Mutations in a nanobody against a Sphingopyxis TonB C-terminal domain-containing protein

The target was a TonB C-terminal domain-containing protein from an unclassified Sphingopyxis.

Target sequence: MKSGAILMAGMLALMATPGAAQSLAQAPVPKGIPNTWIDIMGAPQEMQDRLIGQRRDIRFTLAVGATGRPTGCTHNGSDALGRDVGALTCEQAMRRARFTPAADAAGNPVAGQWSGRAVWCYGDSCLHR

Starting nanobody, numbered sequentially along the chain: QVQLQESGGGLVQAGGSLRLSCAASAASISSYVMGWYRQAPGKERAAAAAAANPDNTWAADSVKGRFTISRDNAKNTVYLQMNSLKPEDTAVYYCAAGDPNYIGFAYWGQGTQVTVSS

A model of the two together, with the target as the first chain:
């Protein structure tokens, strides 16, 4: 069997292969209690003032690295207040979230994603329904 | 909705113990993740302990092994047992409740002062 043919196939795979879709045996699992990641009472005073009588339900997604640390965050905040509290959600979650990382079928830690929901409200605006 | 009132704060000597209580009304605590936050003078508010349910609890590294959160569903009350107190534990302590489907805590008590003298 000729070594040159193997090198050509190997070179083509290295040069042409896009990032492969990951197959995960285990999704990232939060460490601790995720409720502690977000502190709306710790938001800047002007943000707290804007939230009076308001409620925003923010869905967000963390990219979680193989170390179990977040590496990126996106959110669904769409109006001015929603974008700002979405950004605060991501900023706080990026600082505080910790995970057991995702694992592939062999049990090796790999990058993954985790999604959550955060509600931004004060007082009566927190009433559900 | 759920309303929270802390009690049990006060002055205690370093090395001492204190138990804080958080009485809930208008809703059962069994529906919530419960937490204790604290804010020392000039510092950011920080989570000290939380309980998702009786068997799933968390404590911040700065208080782990010294503070224990617990709950009594029959009395609709959450407790924070604080042992081996240090002057840096001096703070206003807040009880908090959060919907388990969300991160963060939406309902808060008014706070109780704990002062640890050296």
């Amino acid at each position: 069997m000729k070594s040159g043919a193997i090198l050509m196939a190997g070179m083509l795979a290295l040069m042409a292969t896009p990032g492969a879709a990951q197959s995960l045996a285990q999704a990232p699992v939060p460490k601790g209690i995720p409720n502690t990641w977000i502190d709306i009472m710790g938001a800047p005073q002007e943000m707290q003032d804007r939230l009076i009588g308001q409620r925003r339900d923010i869905r967000f997604t963390l990219a979680v690295g193989a170390t179990g640390r977040p590496t990126g965050c996106t959110h669904n905040g769409s109006d001015a207040l929603g974008r700002d509290v979405g950004a605060l959600t991501c900023e706080q979650a990026m600082r505080r979230a910790r995970f057991t990382p995702a694992a592939d079928a062999a049990g090796n830690p790999v990058a993954g994603q985790w999604s959550g929901r955060a509600v931004w409200c004060y007082g009566d605006s927190c009433l559900h329904r | 909705q759920v309303q929270l009132q802390e009690s049990g704060g006060g002055l205690v000597q370093a090395g001492g113990s204190l138990r804080l209580s958080c009485a809930a009304s208008a809703a059962s605590i069994s529906s919530y993740v419960m937490g204790w936050y604290r804010q020392a003078p000039g510092k950011e508010r920080a989570a000290a302990a939380a309980a998702a349910n009786p068997d799933n609890t968390w404590a911040a590294d700065s208080v782990k092994g010294r503070f224990t959160i617990s709950r009594d569903n029959a009395k609709n009350t959450v407790y924070l047992q604080m042992n081996s107190l240090k002057p840096e534990d001096t703070a206003v302590y807040y009880c908090a409740a959060g919907d388990p489907n969300y991160i963060g805590f939406a309902y808060w008590g008014q706070g109780t002062q704990v002062t640890v003298s050296s």

All structures and binding effects were computed rather than measured, and may be mistaken.

Trial 1 changed T to S at position 57 in CDR2 and G to L at position 98 in CDR3, which was expected to hurt binding. S57 gave up a faint contact with target I33, while L98 settled against target N35. Binder R45 gained a salt bridge to target D39, but binder G104 lost a hydrogen bond to N35 and binder A106 left target C126, suggesting that CDR3 had been disturbed. The starting design remained the parent.

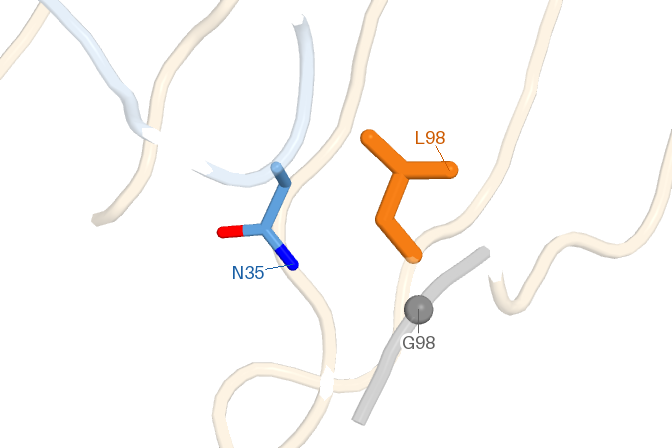
G to L at position 98 near target N35, with the old side chain gray, the new one orange and the target blue. Each close-up shows one of several predicted models, with close polar atoms joined by dashes; the text goes by what most predictions agree on, which may be fewer bonds.

In trial 2, D to Y at position 99 and Y to P at position 102, both in CDR3, were expected to help. Y99 kept the backbone hydrogen bond to target N35 and reached target H128. P102 lost the tyrosine's hydrogen bonds to target N35 and R117 but lay along the target strand at R117, A118 and V119. Binder G104 also lost its bonds to N35, while binder I103 added a backbone hydrogen bond with V119. Proline may have stiffened the loop in a shape suited to pairing with that strand. Both mutations were carried forward.

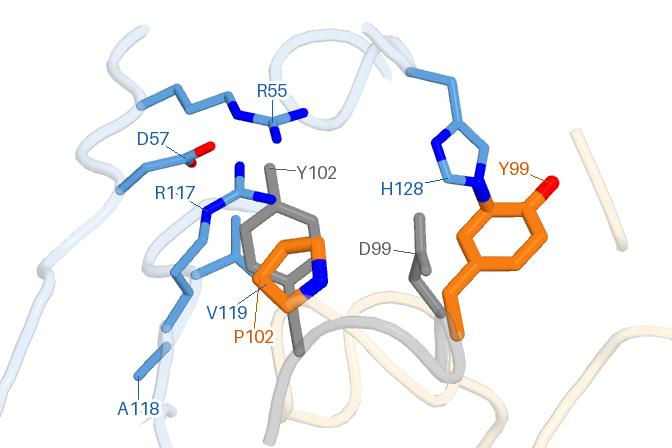
D to Y at position 99 and Y to P at position 102, with target R117, A118, V119 and H128.

Trial 3, F to A at position 105 in CDR3, was expected to hurt badly. The phenylalanine had rested on target N35 and T36, and without it the nanobody could not be placed reliably. A methyl group probably covered too little of this helical patch.

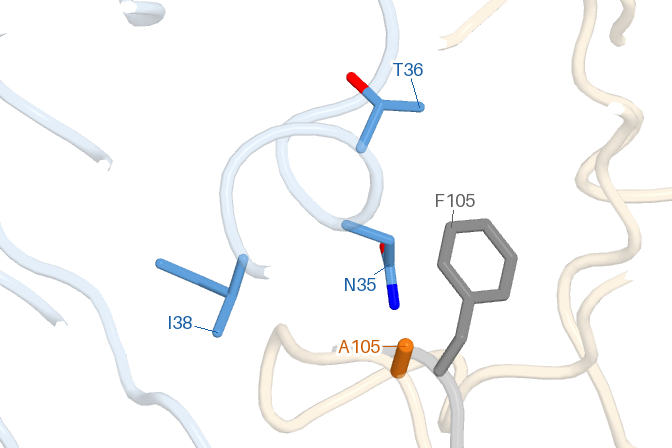
F to A at position 105, with target N35, T36 and I38.

Trial 4 combined N to Y at position 101 with G to Y at position 104, a CDR3 pair expected to hurt considerably. Both sites had only grazed the target. Y101 now leaned on target R117, and Y104 met target V119 and C121 while its backbone bonded to N35. However, binder P102 came away from target A118, so the bulky rings may have compromised the loop's fit.

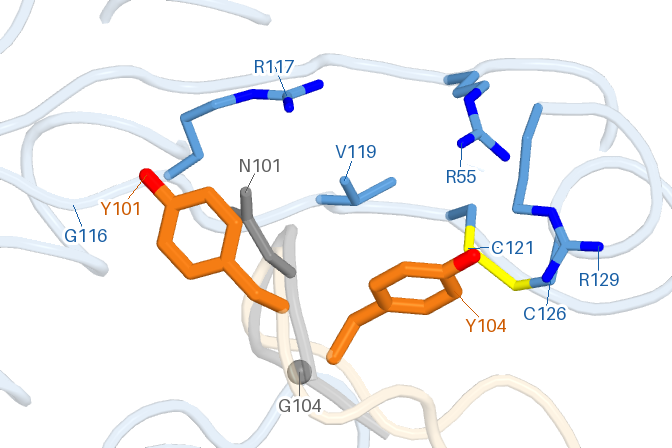
N to Y at position 101 and G to Y at position 104, with target R117, V119 and C121.

For trial 5, A to H at position 52 in CDR2 and N to R at position 101 were expected to hurt substantially. Like the alanine, H52 only brushed target I33, and R101 lost the asparagine's marginal contact with target R117. Repulsion between the arginines was possible, but the contacts explained little of so large an effect.

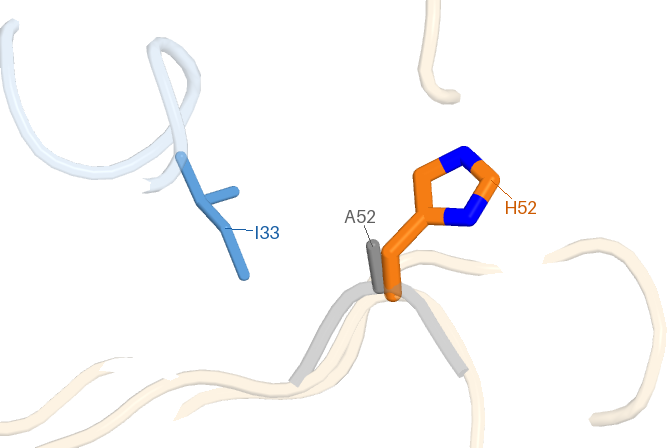
A to H at position 52, with target I33.

Trial 6 made W to F at position 58 in CDR2 and I to F at position 103, and was expected to hurt. The smaller ring at 58 held target I33 and T36 but no longer reached G32. F103 kept the backbone pairing while trading target I38 and A118 for W114. Either reduced coverage or a poorer fit for the flat ring at 103 could have been responsible.

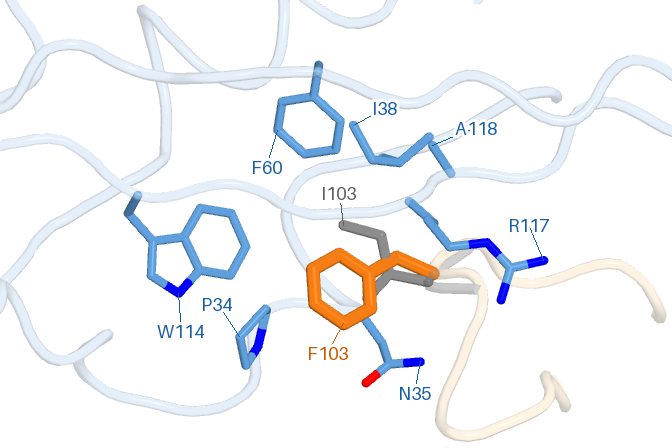
I to F at position 103, with target P34, I38, F60, W114 and A118.

Together, I to S at position 103 and F to A at position 105 in trial 7 were expected to hurt severely. No dependable bound arrangement emerged. Small, polar serine seemed a poor substitute for an isoleucine nestled among target P34, I38, F60 and A118, but the alanine alone had already been disruptive, leaving serine's share unknown.

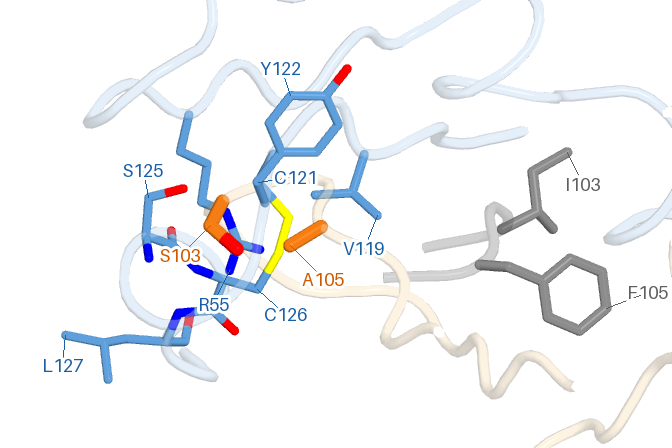
I to S at position 103 and F to A at position 105, overlaid on the parent's pose, with target V119, C121 and C126.

Changing P to G at position 102 in trial 8 was expected to hurt greatly. The proline's packing against target R117, A118 and V119 disappeared, as did the backbone bond from binder I103 to V119. Binder G102 and G104 bonded to target N35 instead. This single mutation supported the idea that proline held the loop against the strand.

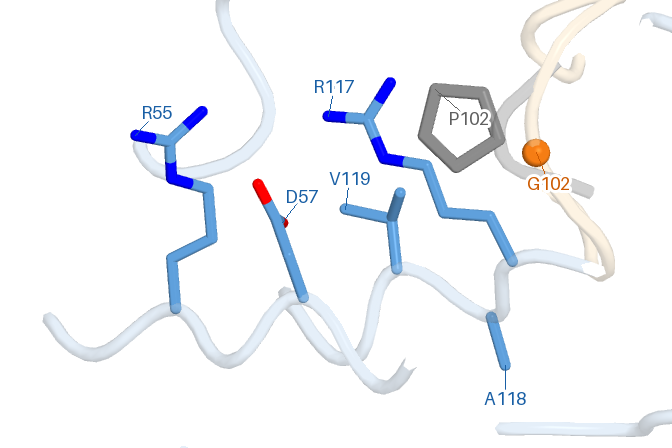
P to G at position 102, with target R117, A118 and V119.

Trial 9 introduced A to Q at position 50 in CDR2, which was expected to hurt sharply. Alanine had sat against target I33, whereas the variant had no trustworthy placement. The site probably lacked room for a longer side chain.

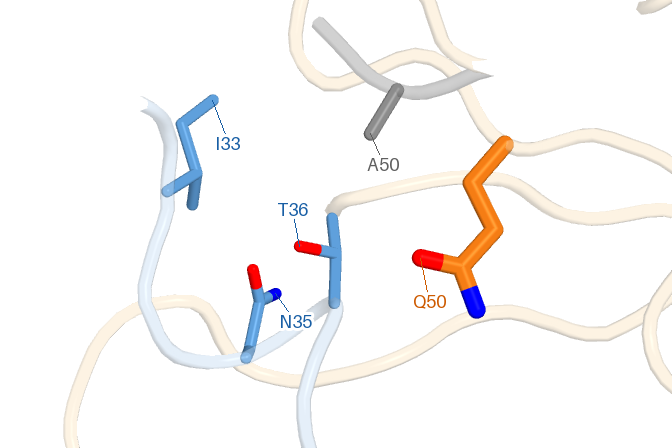
A to Q at position 50, with target I33, N35 and T36.

In trial 10, G to S at position 98 and P to L at position 100 were expected to hurt a great deal. S98 gained packing and a hydrogen bond with target N35, which position 100 still only skimmed. These contacts did not explain the result, although glycine and proline may both have shaped CDR3. The trial 2 design remained the parent.

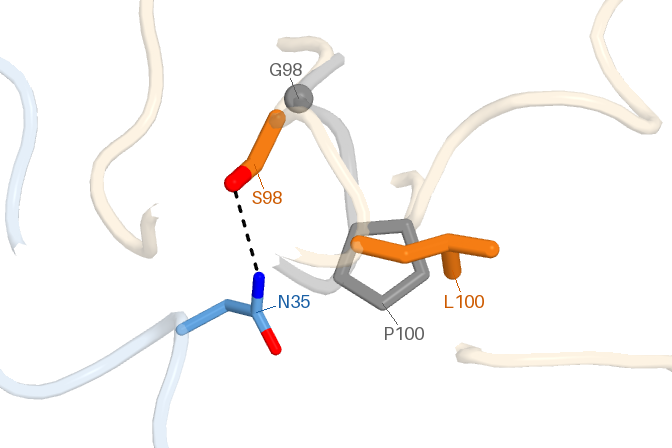
G to S at position 98 and P to L at position 100, with target N35.

Trial 11 paired N to D at position 101 with G to P at position 104, and was expected to help. Where glycine had made only glancing contacts, P104 pressed against target I38 and I40, plausibly adding both nonpolar surface and rigidity. D101 hardly touched target R117, though their charges were complementary. Binder R45 gained a salt bridge to target D39, and binder P102 lost target A118. Neither mutation was tested alone, and both entered the parent.

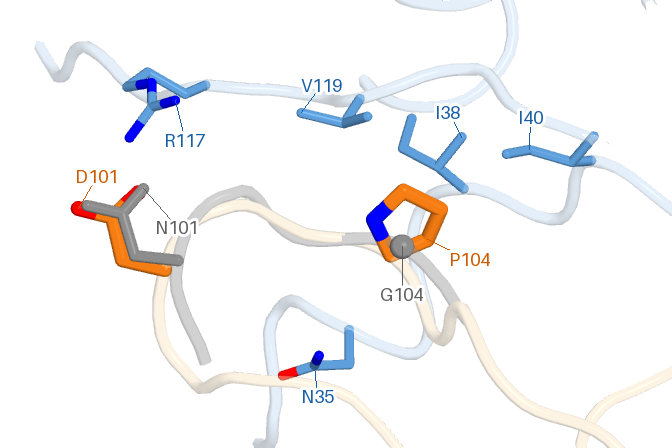
N to D at position 101 and G to P at position 104, with target I38, I40 and R117.

With N to Y at position 56 in CDR2 and D to G at position 101, trial 12 was expected to hurt heavily. Y56 turned a slight contact into packing on target G32 and I33, with a hydrogen bond to the G32 backbone, and G101 bonded to target N35. Yet binder P102 moved from target R117 and V119 to P34, W37 and F60. The flexible glycine may have let the loop slip.

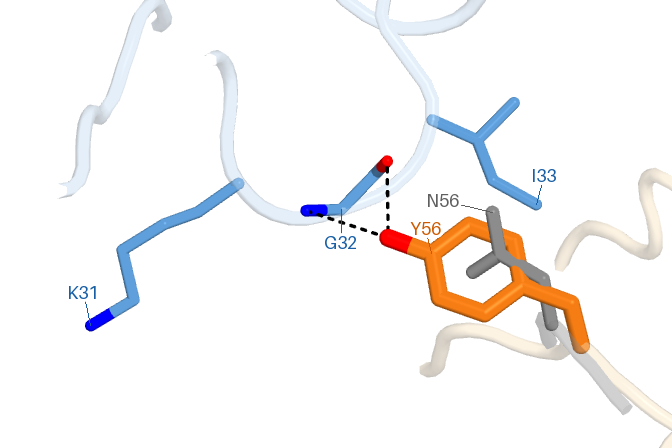
N to Y at position 56, with target K31, G32 and I33.

Trial 13, I to L at position 103 and F to W at position 105, was expected to hurt. L103 retained the backbone pairing but lost target F60 and A118, and the salt bridge from binder R45 to target D39 disappeared. W105 added a hydrogen bond to the backbone of target N35, and binder D101 gained a salt bridge to target R117. These gains apparently did not offset the losses.

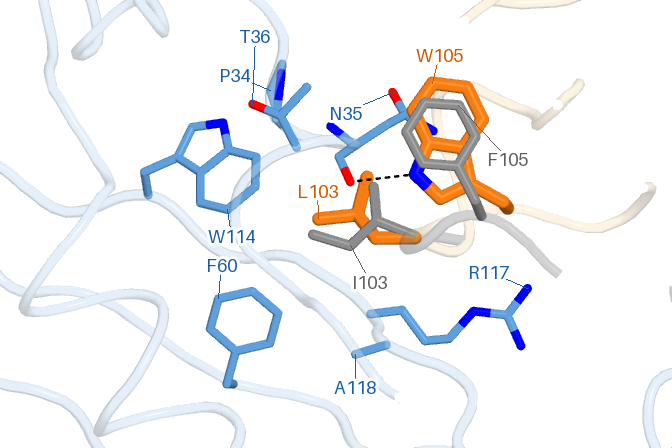
I to L at position 103 and F to W at position 105, with target N35, F60 and A118.

In trial 14, A to L at position 50 and F to T at position 105 were expected to hurt badly. The original residues had touched target I33 and N35, respectively, and the variant gave no reliable complex. Crowding at 50, loss of the ring at 105, or both would fit the earlier trials.

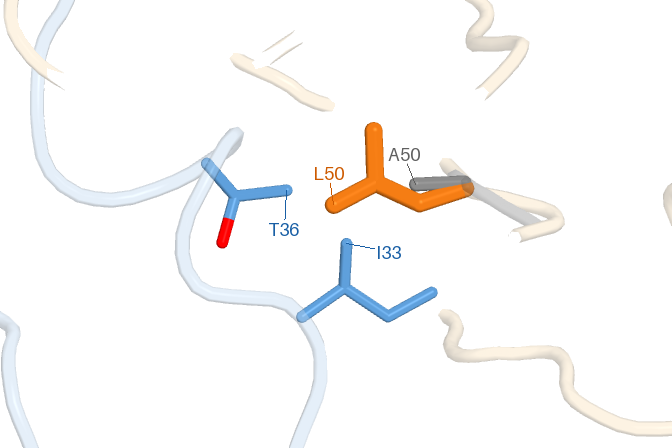
A to L at position 50, overlaid on the parent's pose, with target I33 and T36.

Trial 15 changed A to L at position 106 in CDR3 and was expected to help. Leucine kept alanine's contact with target C126 and extended to V119, probably covering this nonpolar patch more fully. Binder P104 also reached V119, and binder D101 formed a salt bridge with target R117. The mutation was kept.

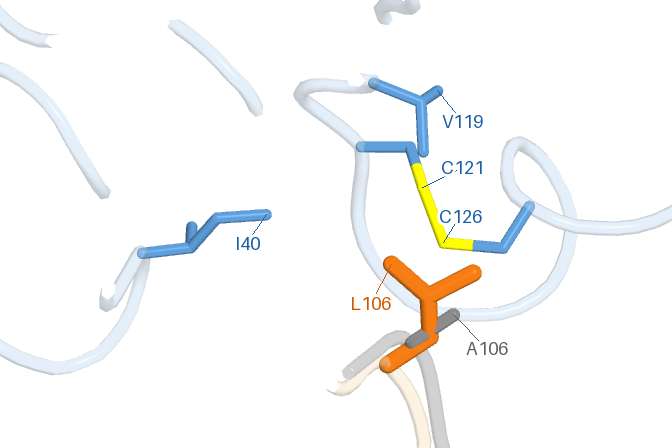
A to L at position 106, with target I40, V119, C121 and C126.

The best design combined the mutations from trials 2, 11 and 15, and was predicted to bind far better than the start: QVQLQESGGGLVQAGGSLRLSCAASAASISSYVMGWYRQAPGKERAAAAAAANPDNTWAADSVKGRFTISRDNAKNTVYLQMNSLKPEDTAVYYCAAGYPDPIPFLYWGQGTQVTVSS

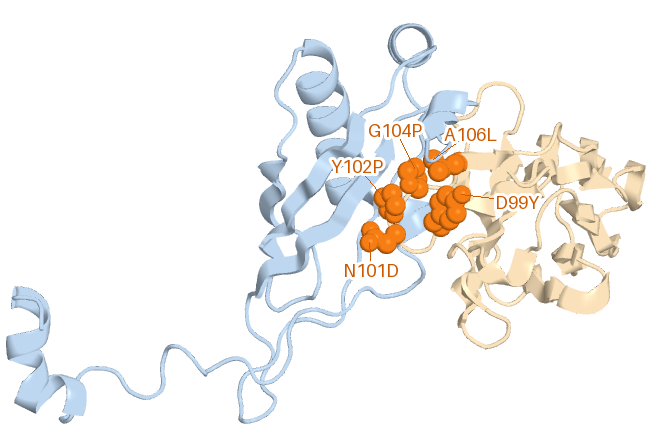
The final complex, with the target pale blue, the binder pale orange and the mutated side chains as orange spheres.

Overall, the predictions favored a CDR3 whose backbone paired with target R117 and V119. They preferred proline at binder position 102, isoleucine at 103 against target F60 and A118, phenylalanine at 105 over target N35 and T36, and leucine at 106. Binder Y99, D101 and P104 were favored as members of pairs. Around this core, binder A50 and W58 covered target I33, while framework R45 and E44 formed salt bridges with target D39 and with target R95 and R96, respectively. The predictions argued against enlarging binder position 50, removing the ring at 105 or putting glycine at 102, and against gaining contacts at the expense of the loop's fit along the target strand.